The starting design was an antibody Fv that sat against the strands and loops of a bacterial translation elongation factor-like protein, with its heavy chain supplying most of the contact.

Target: MKGVRIGEVTNFFGKINVAVVKLTKELKVGDSVHFLGRNTDFQQNVTSMQVEHEAISVGKAGSEVAIKTTQRVRHGDSVYLLATEE

Starting design: VH: QVQLVQSGAEVKKPGASVKVSCKAFGYTFTSHYMHWVRQAPGQGLEWVGWIHPKDGFARYAQKFQGRVTMTRDTSISTAYMELSRLRSDDTAVYYCARSTPLEPMILDSWGQGTMVTVSS VL: DIQMTQSPSSVSASVGDRVTIACQASQYISKMLNWYQQRPGKAPQLLIYKASTLQSGVPSRFSGSGSGTDFTLTINSLQPEDFATYYCQQSLSALATFGGGTKLEIK

This is the structural model for those sequences.
Amino acid sequence: MKGVRIGEVTNFFGKINVAVVKLTKELKVGDSVHFLGRNTDFQQNVTSMQVEHEAISVGKAGSEVAIKTTQRVRHGDSVYLLATEE
Amino acid sequence: QVQLVQSGAEVKKPGASVKVSCKAFGYTFTSHYMHWVRQAPGQGLEWVGWIHPKDGFARYAQKFQGRVTMTRDTSISTAYMELSRLRSDDTAVYYCARSTPLEPMILDSWGQGTMVTVSS
Amino acid sequence: DIQMTQSPSSVSASVGDRVTIACQASQYISKMLNWYQQRPGKAPQLLIYKASTLQSGVPSRFSGSGSGTDFTLTINSLQPEDFATYYCQQSLSALATFGGGTKLEIK
Repeated sequence: MKGVRIGEVTNFFGKINVAVVKLTKELKVGDSVHFLGRNTDFQQNVTSMQVEHEAISVGKAGSEVAIKTTQRVRHGDSVYLLATEE
Repeated sequence: QVQLVQSGAEVKKPGASVKVSCKAFGYTFTSHYMHWVRQAPGQGLEWVGWIHPKDGFARYAQKFQGRVTMTRDTSISTAYMELSRLRSDDTAVYYCARSTPLEPMILDSWGQGTMVTVSS
Repeated sequence: DIQMTQSPSSVSASVGDRVTIACQASQYISKMLNWYQQRPGKAPQLLIYKASTLQSGVPSRFSGSGSGTDFTLTINSLQPEDFATYYCQQSLSALATFGGGTKLEIK
């Protein structure tokens, strides 16, 4: 595991591939994340984030944000922020 | 009508800085990302970076990291790009371009371009 | 960074011809590929997004296809106003990159 846990998936809208994530730490558009759970294991760059149907580029700790995903995720999946490789 | 109007041409010496502005009309400025893309004479398009006007956060291409700063003034719907420590190979037309509302990397409207010439 | 390679770098064709321009990504980008048209002396304009969706106002003679790493832009029945340079751009990453461009000259 190469990252810091920054949140948890609380919902997923499969028709539009949008995950709702409750953040415990800040997340920014352009960050790379790892979605990890019992049936979930993939990485992606964050290219779209929303709050209340408006695009944001910085998601604050303590907030719920909508993230466009490349694959299905499930309630309870962890979200890890990946470090820039050295 | 969506329109992006950029500041006028600039002539600079090596080592100086330039700040280009892009004023947005006809849409909600804070709802769309603003990108900057440059084009050297006779060359292709080169992405410089983006800013999201709502929160002011920006990302830059690695080549420009440390030399470029993107800012905005939401009260006048204007985005800015400042490039420092100019070199002759920074001579280019600099375009602003906005994203679509929900797809930040699709650039659906472009400014007219600002020529920046760097010569000794 | 995701590198985008366009071919050919230039092409000459006649009015009425069918022209195909290729774009290749250095890694899998799904359908996250956009095309821009730049007429001489003008700013670029969005032509196609997400590989195959035409921007509003773009003539139906333009089409895009592809997924993964290999993409094409096709112009059916080439018109004089299609003289321009065409650029692809990947949108899988929040760090955008453009292809080198393909200049289309009308004979």

Residues are numbered sequentially along each chain. Heavy-chain CDR-H1 and CDR-H2 gathered around the target loop from Glu54 to Val58, with CDR-H2 also covering target Lys28 to Asp31. CDR-H3 lay across target Thr47, Ser48 and Gln50 and reached Lys68, while CDR-L3 met target Asn45 and Thr47. All structures and outcomes here were computed, and none was confirmed by experiment.

The first candidate combined heavy-chain Phe57→Tyr in CDR-H2 with Pro101→Thr in CDR-H3, for a large predicted loss. Phe57 had rested against target Lys28, Ser57 and Val58, whereas Pro101 only grazed target Ala55. The model could not place the variant reliably, and neither edit could be blamed alone.

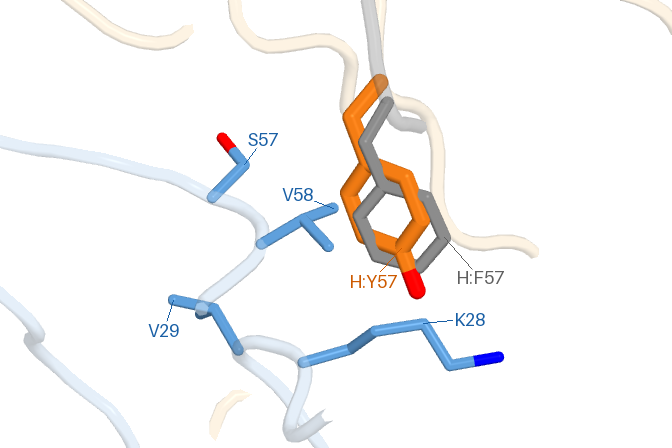
Heavy-chain Phe57→Tyr, with the old side chain gray, the new one orange, and target Lys28, Val29, Ser57 and Val58 blue. These views use one predicted model apiece and draw its polar contacts as dashes; some don't hold up in repeat predictions, and the text doesn't count them.

Heavy-chain Pro104→Glu made the antibody far less likely to bind, by the model. This CDR-H3 proline had lain against target Thr47 and Ser48, and no dependable arrangement emerged without it. A flexible, charged glutamate may have supplied neither its compact surface nor its backbone restraint.

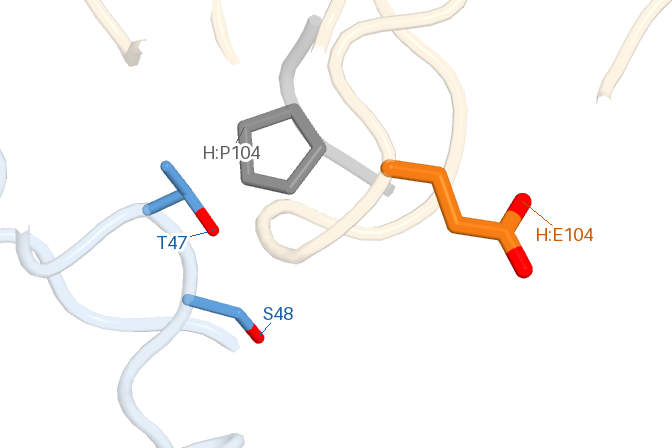
Heavy-chain Pro104→Glu, overlaid on the earlier pose beside target Thr47 and Ser48.

Heavy-chain Phe57→Trp brought a large predicted loss and left the binding geometry uncertain. Tryptophan preserved aromatic character, but its larger ring system may not have fitted against target Lys28, Ser57 and Val58.

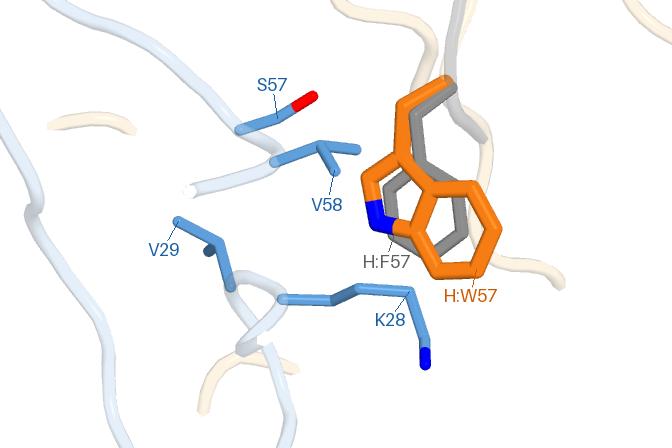
Heavy-chain Phe57→Trp, overlaid on the earlier pose near target Lys28, Val29, Ser57 and Val58.

Light-chain Met32→Glu in CDR-L1 gave a predicted gain. Methionine had made no lasting target contact, whereas glutamate formed a salt bridge with target Lys68. That lysine already paired with heavy-chain Glu103 but also lay near light-chain Lys50, so another negative charge plausibly eased the repulsion between the lysines. This candidate replaced the start as the working design, the basis for further edits.

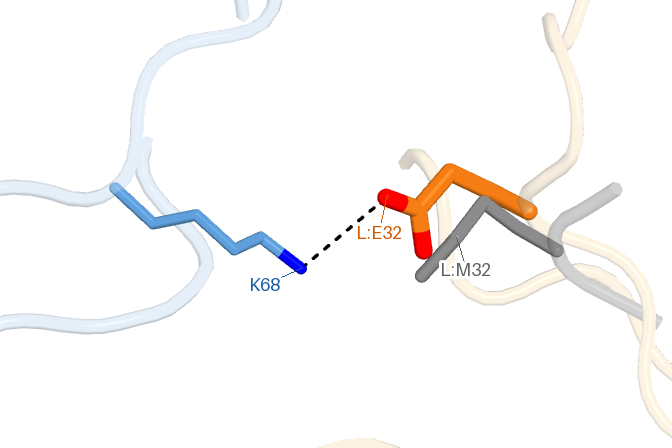
Light-chain Met32→Glu beside target Lys68.

With heavy-chain Leu102→His in CDR-H3, the predicted loss was large. Leucine had packed against target Gln50 while its backbone hydrogen-bonded to target Ser48. Histidine traded these for a hydrogen bond to Gln50, and heavy-chain Asp55 lost a bond to the backbone of target Val58. The new polar contact apparently could not replace leucine's fit.

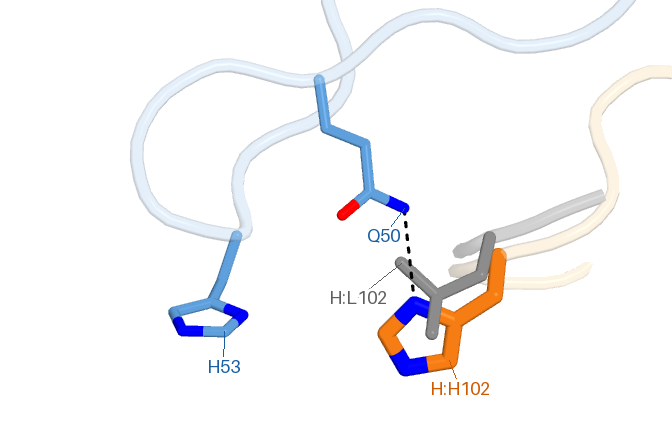
Heavy-chain Leu102→His with target Gln50 and His53.

A candidate carrying heavy-chain Pro101→Val was much less likely to bind, by the model, and had no well-defined placement. Proline's marginal contact with target Ala55 did not explain this. Its ring may instead have held CDR-H3 in a shape that presented the neighboring residues to the target.

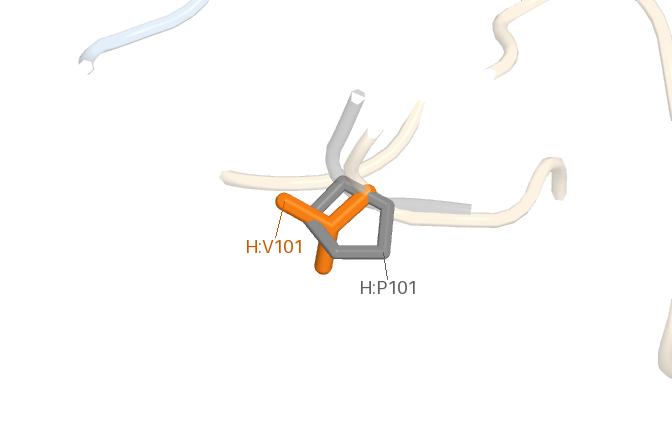
Heavy-chain Pro101→Val, with no target residue close enough to be drawn.

Light-chain Ala94→Tyr in CDR-L3 produced a large predicted loss. Alanine had nestled against target Thr47, with its backbone hydrogen-bonded to target Asn45. The variant could not be positioned with confidence, perhaps because so close an approach left no room for an aromatic ring.

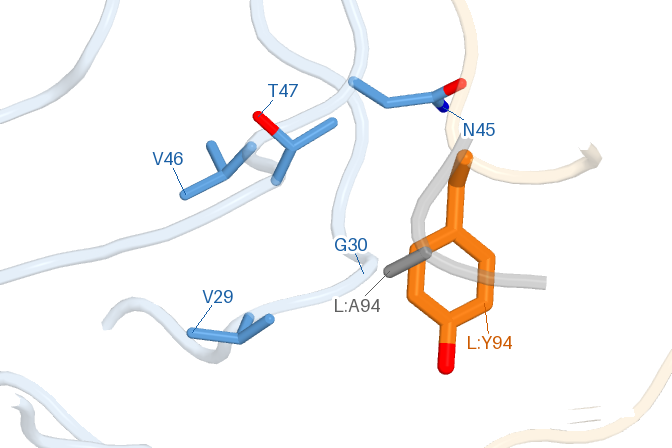
Light-chain Ala94→Tyr among target Val29, Gly30, Asn45, Val46 and Thr47.

Heavy-chain Tyr33→His in CDR-H1 left the antibody far less likely to bind, by the model. Tyrosine had contacted target Val29 and Ser57 and hydrogen-bonded to the backbone of target Ile56. Histidine yielded no reliable complex and was probably too short to combine those roles.

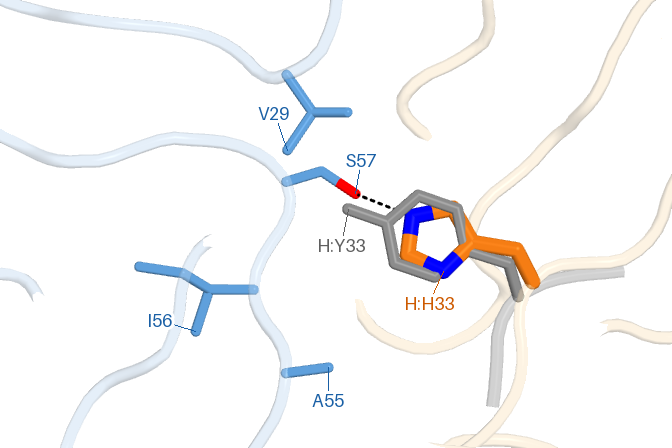
Heavy-chain Tyr33→His facing target Val29, Ala55, Ile56 and Ser57.

For heavy-chain Phe57→Leu, the result was a large predicted loss. Leucine still touched target Lys28, Ser57 and Val58, but its neighbors' contacts shifted. Heavy-chain Trp50 lost its packing against target Ser57, and heavy-chain His52 gained a hydrogen bond to that serine while losing its packing against target Ala55. Together with the tryptophan result, this suggested a preference for phenylalanine's particular size and flatness.

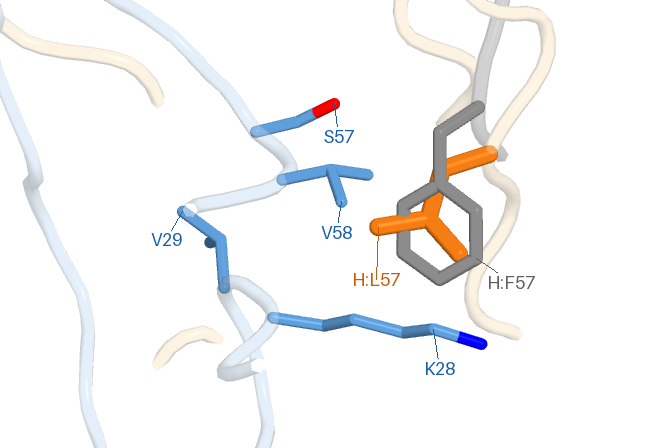
Heavy-chain Phe57→Leu with target Lys28, Val29, Ser57 and Val58.

Light-chain Ser91→His in CDR-L3 led to a predicted loss. Serine had only brushed target Thr47, and histidine did no more than brush Thr47 and Lys68. Meanwhile, heavy-chain Trp50, His52 and Asp55 lost contacts with target Ala55 or Ser57, suggesting that the added bulk disturbed how the whole Fv sat.

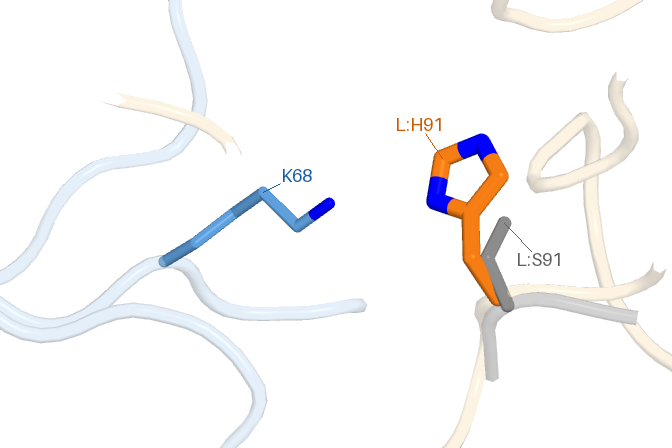
Light-chain Ser91→His near target Lys68.

Heavy-chain Arg59→Trp in CDR-H2 made binding much less likely, by the model. Arginine had hydrogen-bonded to the backbone of target Val29, lain against Gly30 and formed a salt bridge with Asp31. Bulky, neutral tryptophan could not offer that charge pairing, which may partly explain why no trustworthy placement emerged.

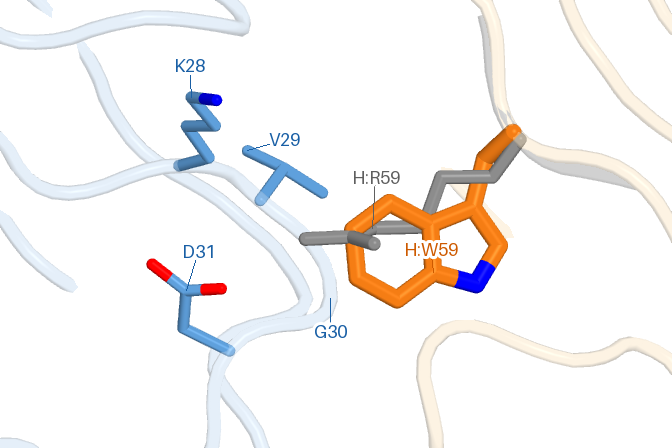
Heavy-chain Arg59→Trp, overlaid on the earlier pose beside target Lys28 to Asp31.

Heavy-chain His52→Phe in CDR-H2 made the antibody more likely to bind, by the model. Phenylalanine kept the packing against target Ala55, Ile56 and Ser57 but gave up the hydrogen bond to the Ala55 backbone. Heavy-chain Trp50 and Lys54 also lost some packing, and Asp55 lost its bond to the target Ser57 backbone. The contacts alone did not explain the gain, although a nonpolar ring may have been easier to bury against this loop. The edit joined the working design.

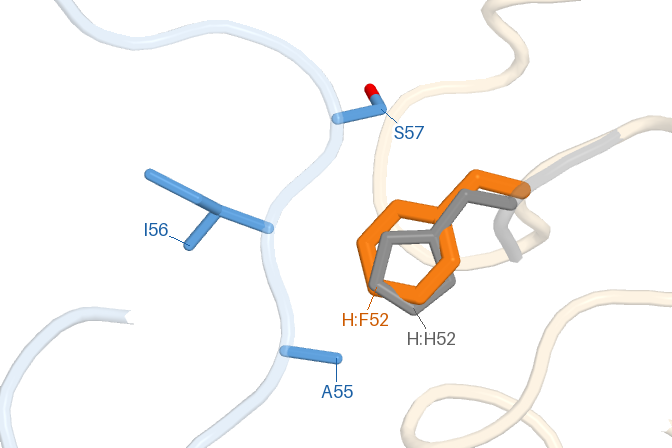
Heavy-chain His52→Phe against target Ala55, Ile56 and Ser57.

Heavy-chain Met105→Thr in CDR-H3 resulted in a predicted loss. Methionine had reached target Thr47, but the shorter threonine made no persistent contact, and light-chain Ala94 also lost its packing there. Methionine's length probably helped both chains close around that target residue.

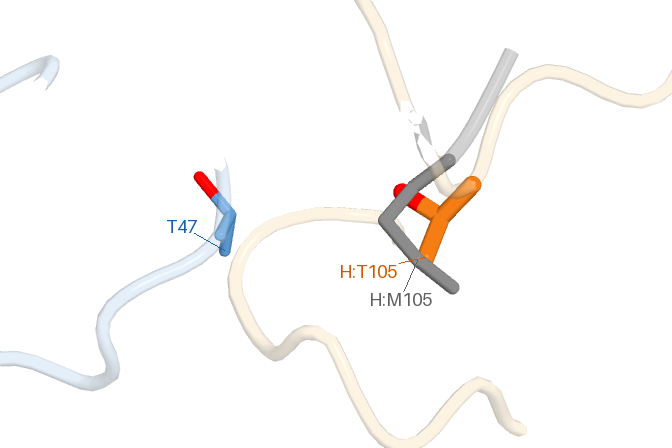
Heavy-chain Met105→Thr near target Thr47.

Heavy-chain Thr100→Leu in CDR-H3 and light-chain Leu92→Tyr in CDR-L3 together gave a predicted gain. Neither residue at position 100 engaged the target steadily. Leu92 had skimmed target Asn45, Thr47 and Thr70, whereas tyrosine settled against Thr70, and heavy-chain Leu102 gained packing against target Ala55. The broader contact may have helped, but neither edit was tested alone. Both entered the working design.

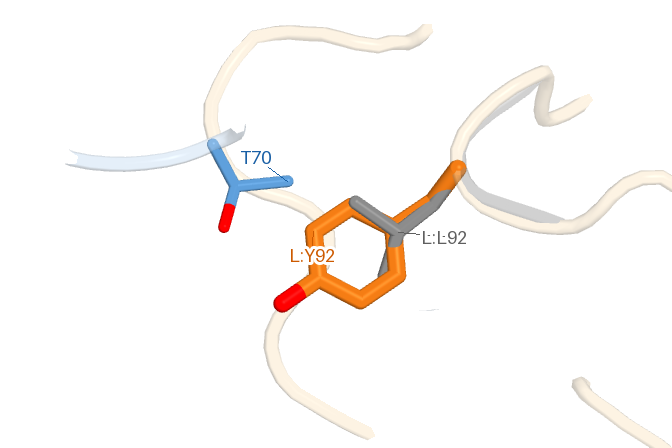
Light-chain Leu92→Tyr beside target Thr70.

The candidate pairing heavy-chain Phe52→Met with light-chain Ser93→Leu was less likely to bind, by the model. Methionine retained contact with target Ala55 and Ser57 but not Ile56. In CDR-L3, leucine pressed against target Asn45, which serine had scarcely reached, while Tyr92 lost its packing against target Thr70. Heavy-chain Asp55 regained hydrogen bonds to the target backbone at Ser57 and Val58. The lost packing may have outweighed these additions, though the edits' effects could not be separated.

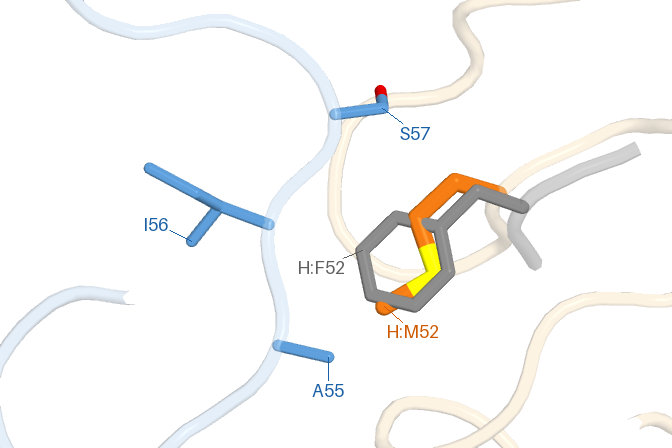
Heavy-chain Phe52→Met with target Ala55, Ile56 and Ser57.

Combining heavy-chain Tyr33→Pro and Lys54→Glu caused a large predicted loss, with no credible bound arrangement. Proline removed the aromatic ring and hydroxyl that had met target Val29, Ile56 and Ser57. The CDR-H2 charge reversal replaced the salt-bridge partner of target Glu54 with a like charge. Either edit, or both, could have been responsible.

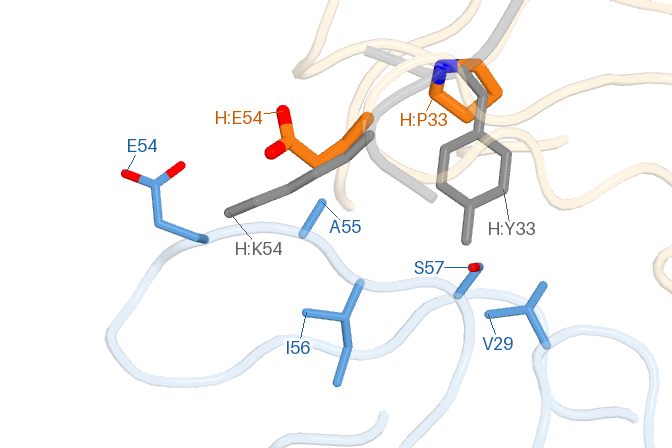
Heavy-chain Tyr33→Pro and Lys54→Glu with target Val29 and Glu54 to Ser57.

Heavy-chain Arg59→Met registered a predicted loss. Methionine preserved the packing against target Gly30 but lost the salt bridge to Asp31 and the hydrogen bond to the Val29 backbone. As with tryptophan, a neutral side chain seemed unable to replace arginine's charged tip.

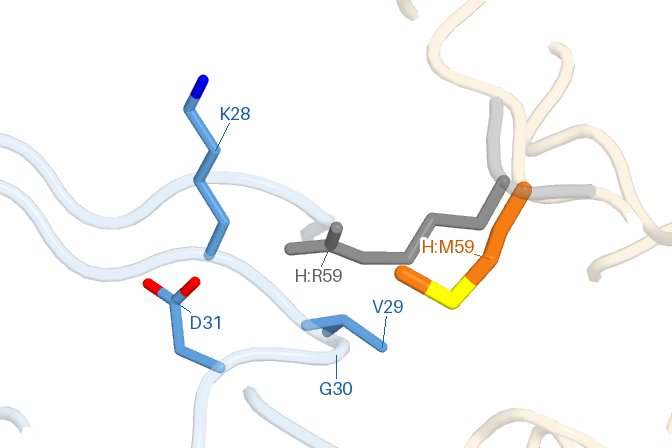
Heavy-chain Arg59→Met beside target Lys28, Val29, Gly30 and Asp31.

The best design overall carried heavy-chain His52→Phe and Thr100→Leu with light-chain Met32→Glu and Leu92→Tyr. By the model, it was far more likely to bind than the start, and its interface was confidently predicted.

Final design: VH: QVQLVQSGAEVKKPGASVKVSCKAFGYTFTSHYMHWVRQAPGQGLEWVGWIFPKDGFARYAQKFQGRVTMTRDTSISTAYMELSRLRSDDTAVYYCARSLPLEPMILDSWGQGTMVTVSS VL: DIQMTQSPSSVSASVGDRVTIACQASQYISKELNWYQQRPGKAPQLLIYKASTLQSGVPSRFSGSGSGTDFTLTINSLQPEDFATYYCQQSYSALATFGGGTKLEIK

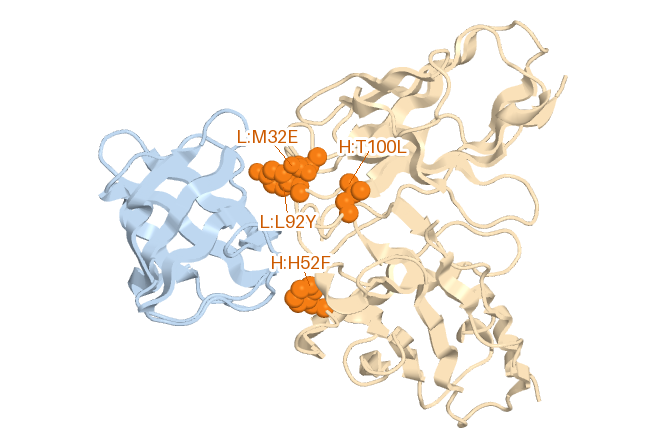
The final complex, with the target pale blue, the binder pale orange and side chains that differ from the start as orange spheres.

Against this target, the predictions favored aromatic packing around the Ala55 to Val58 loop, supplied by heavy-chain Tyr33, Phe52 and Phe57. They also favored complementary charges: heavy-chain Arg59 opposite target Asp31, and light-chain Glu32 joining heavy-chain Glu103 at target Lys68. Heavy-chain Lys54 kept its pairing with target Glu54, though it was never varied alone.

Along target Asn45 to Gln50, the preferred surface was nonpolar and closely fitted, made of heavy-chain Leu102, Pro104 and Met105 and a small light-chain Ala94. Light-chain Tyr92 at target Thr70 was supported only in combination with heavy-chain Leu100. The predictions argued against replacing either CDR-H3 proline, adding bulk at light-chain positions 91 or 94, resizing heavy-chain Phe57 or removing the charge of heavy-chain Arg59. Added hydrogen bonds did not rescue candidates that lost packing in exchange.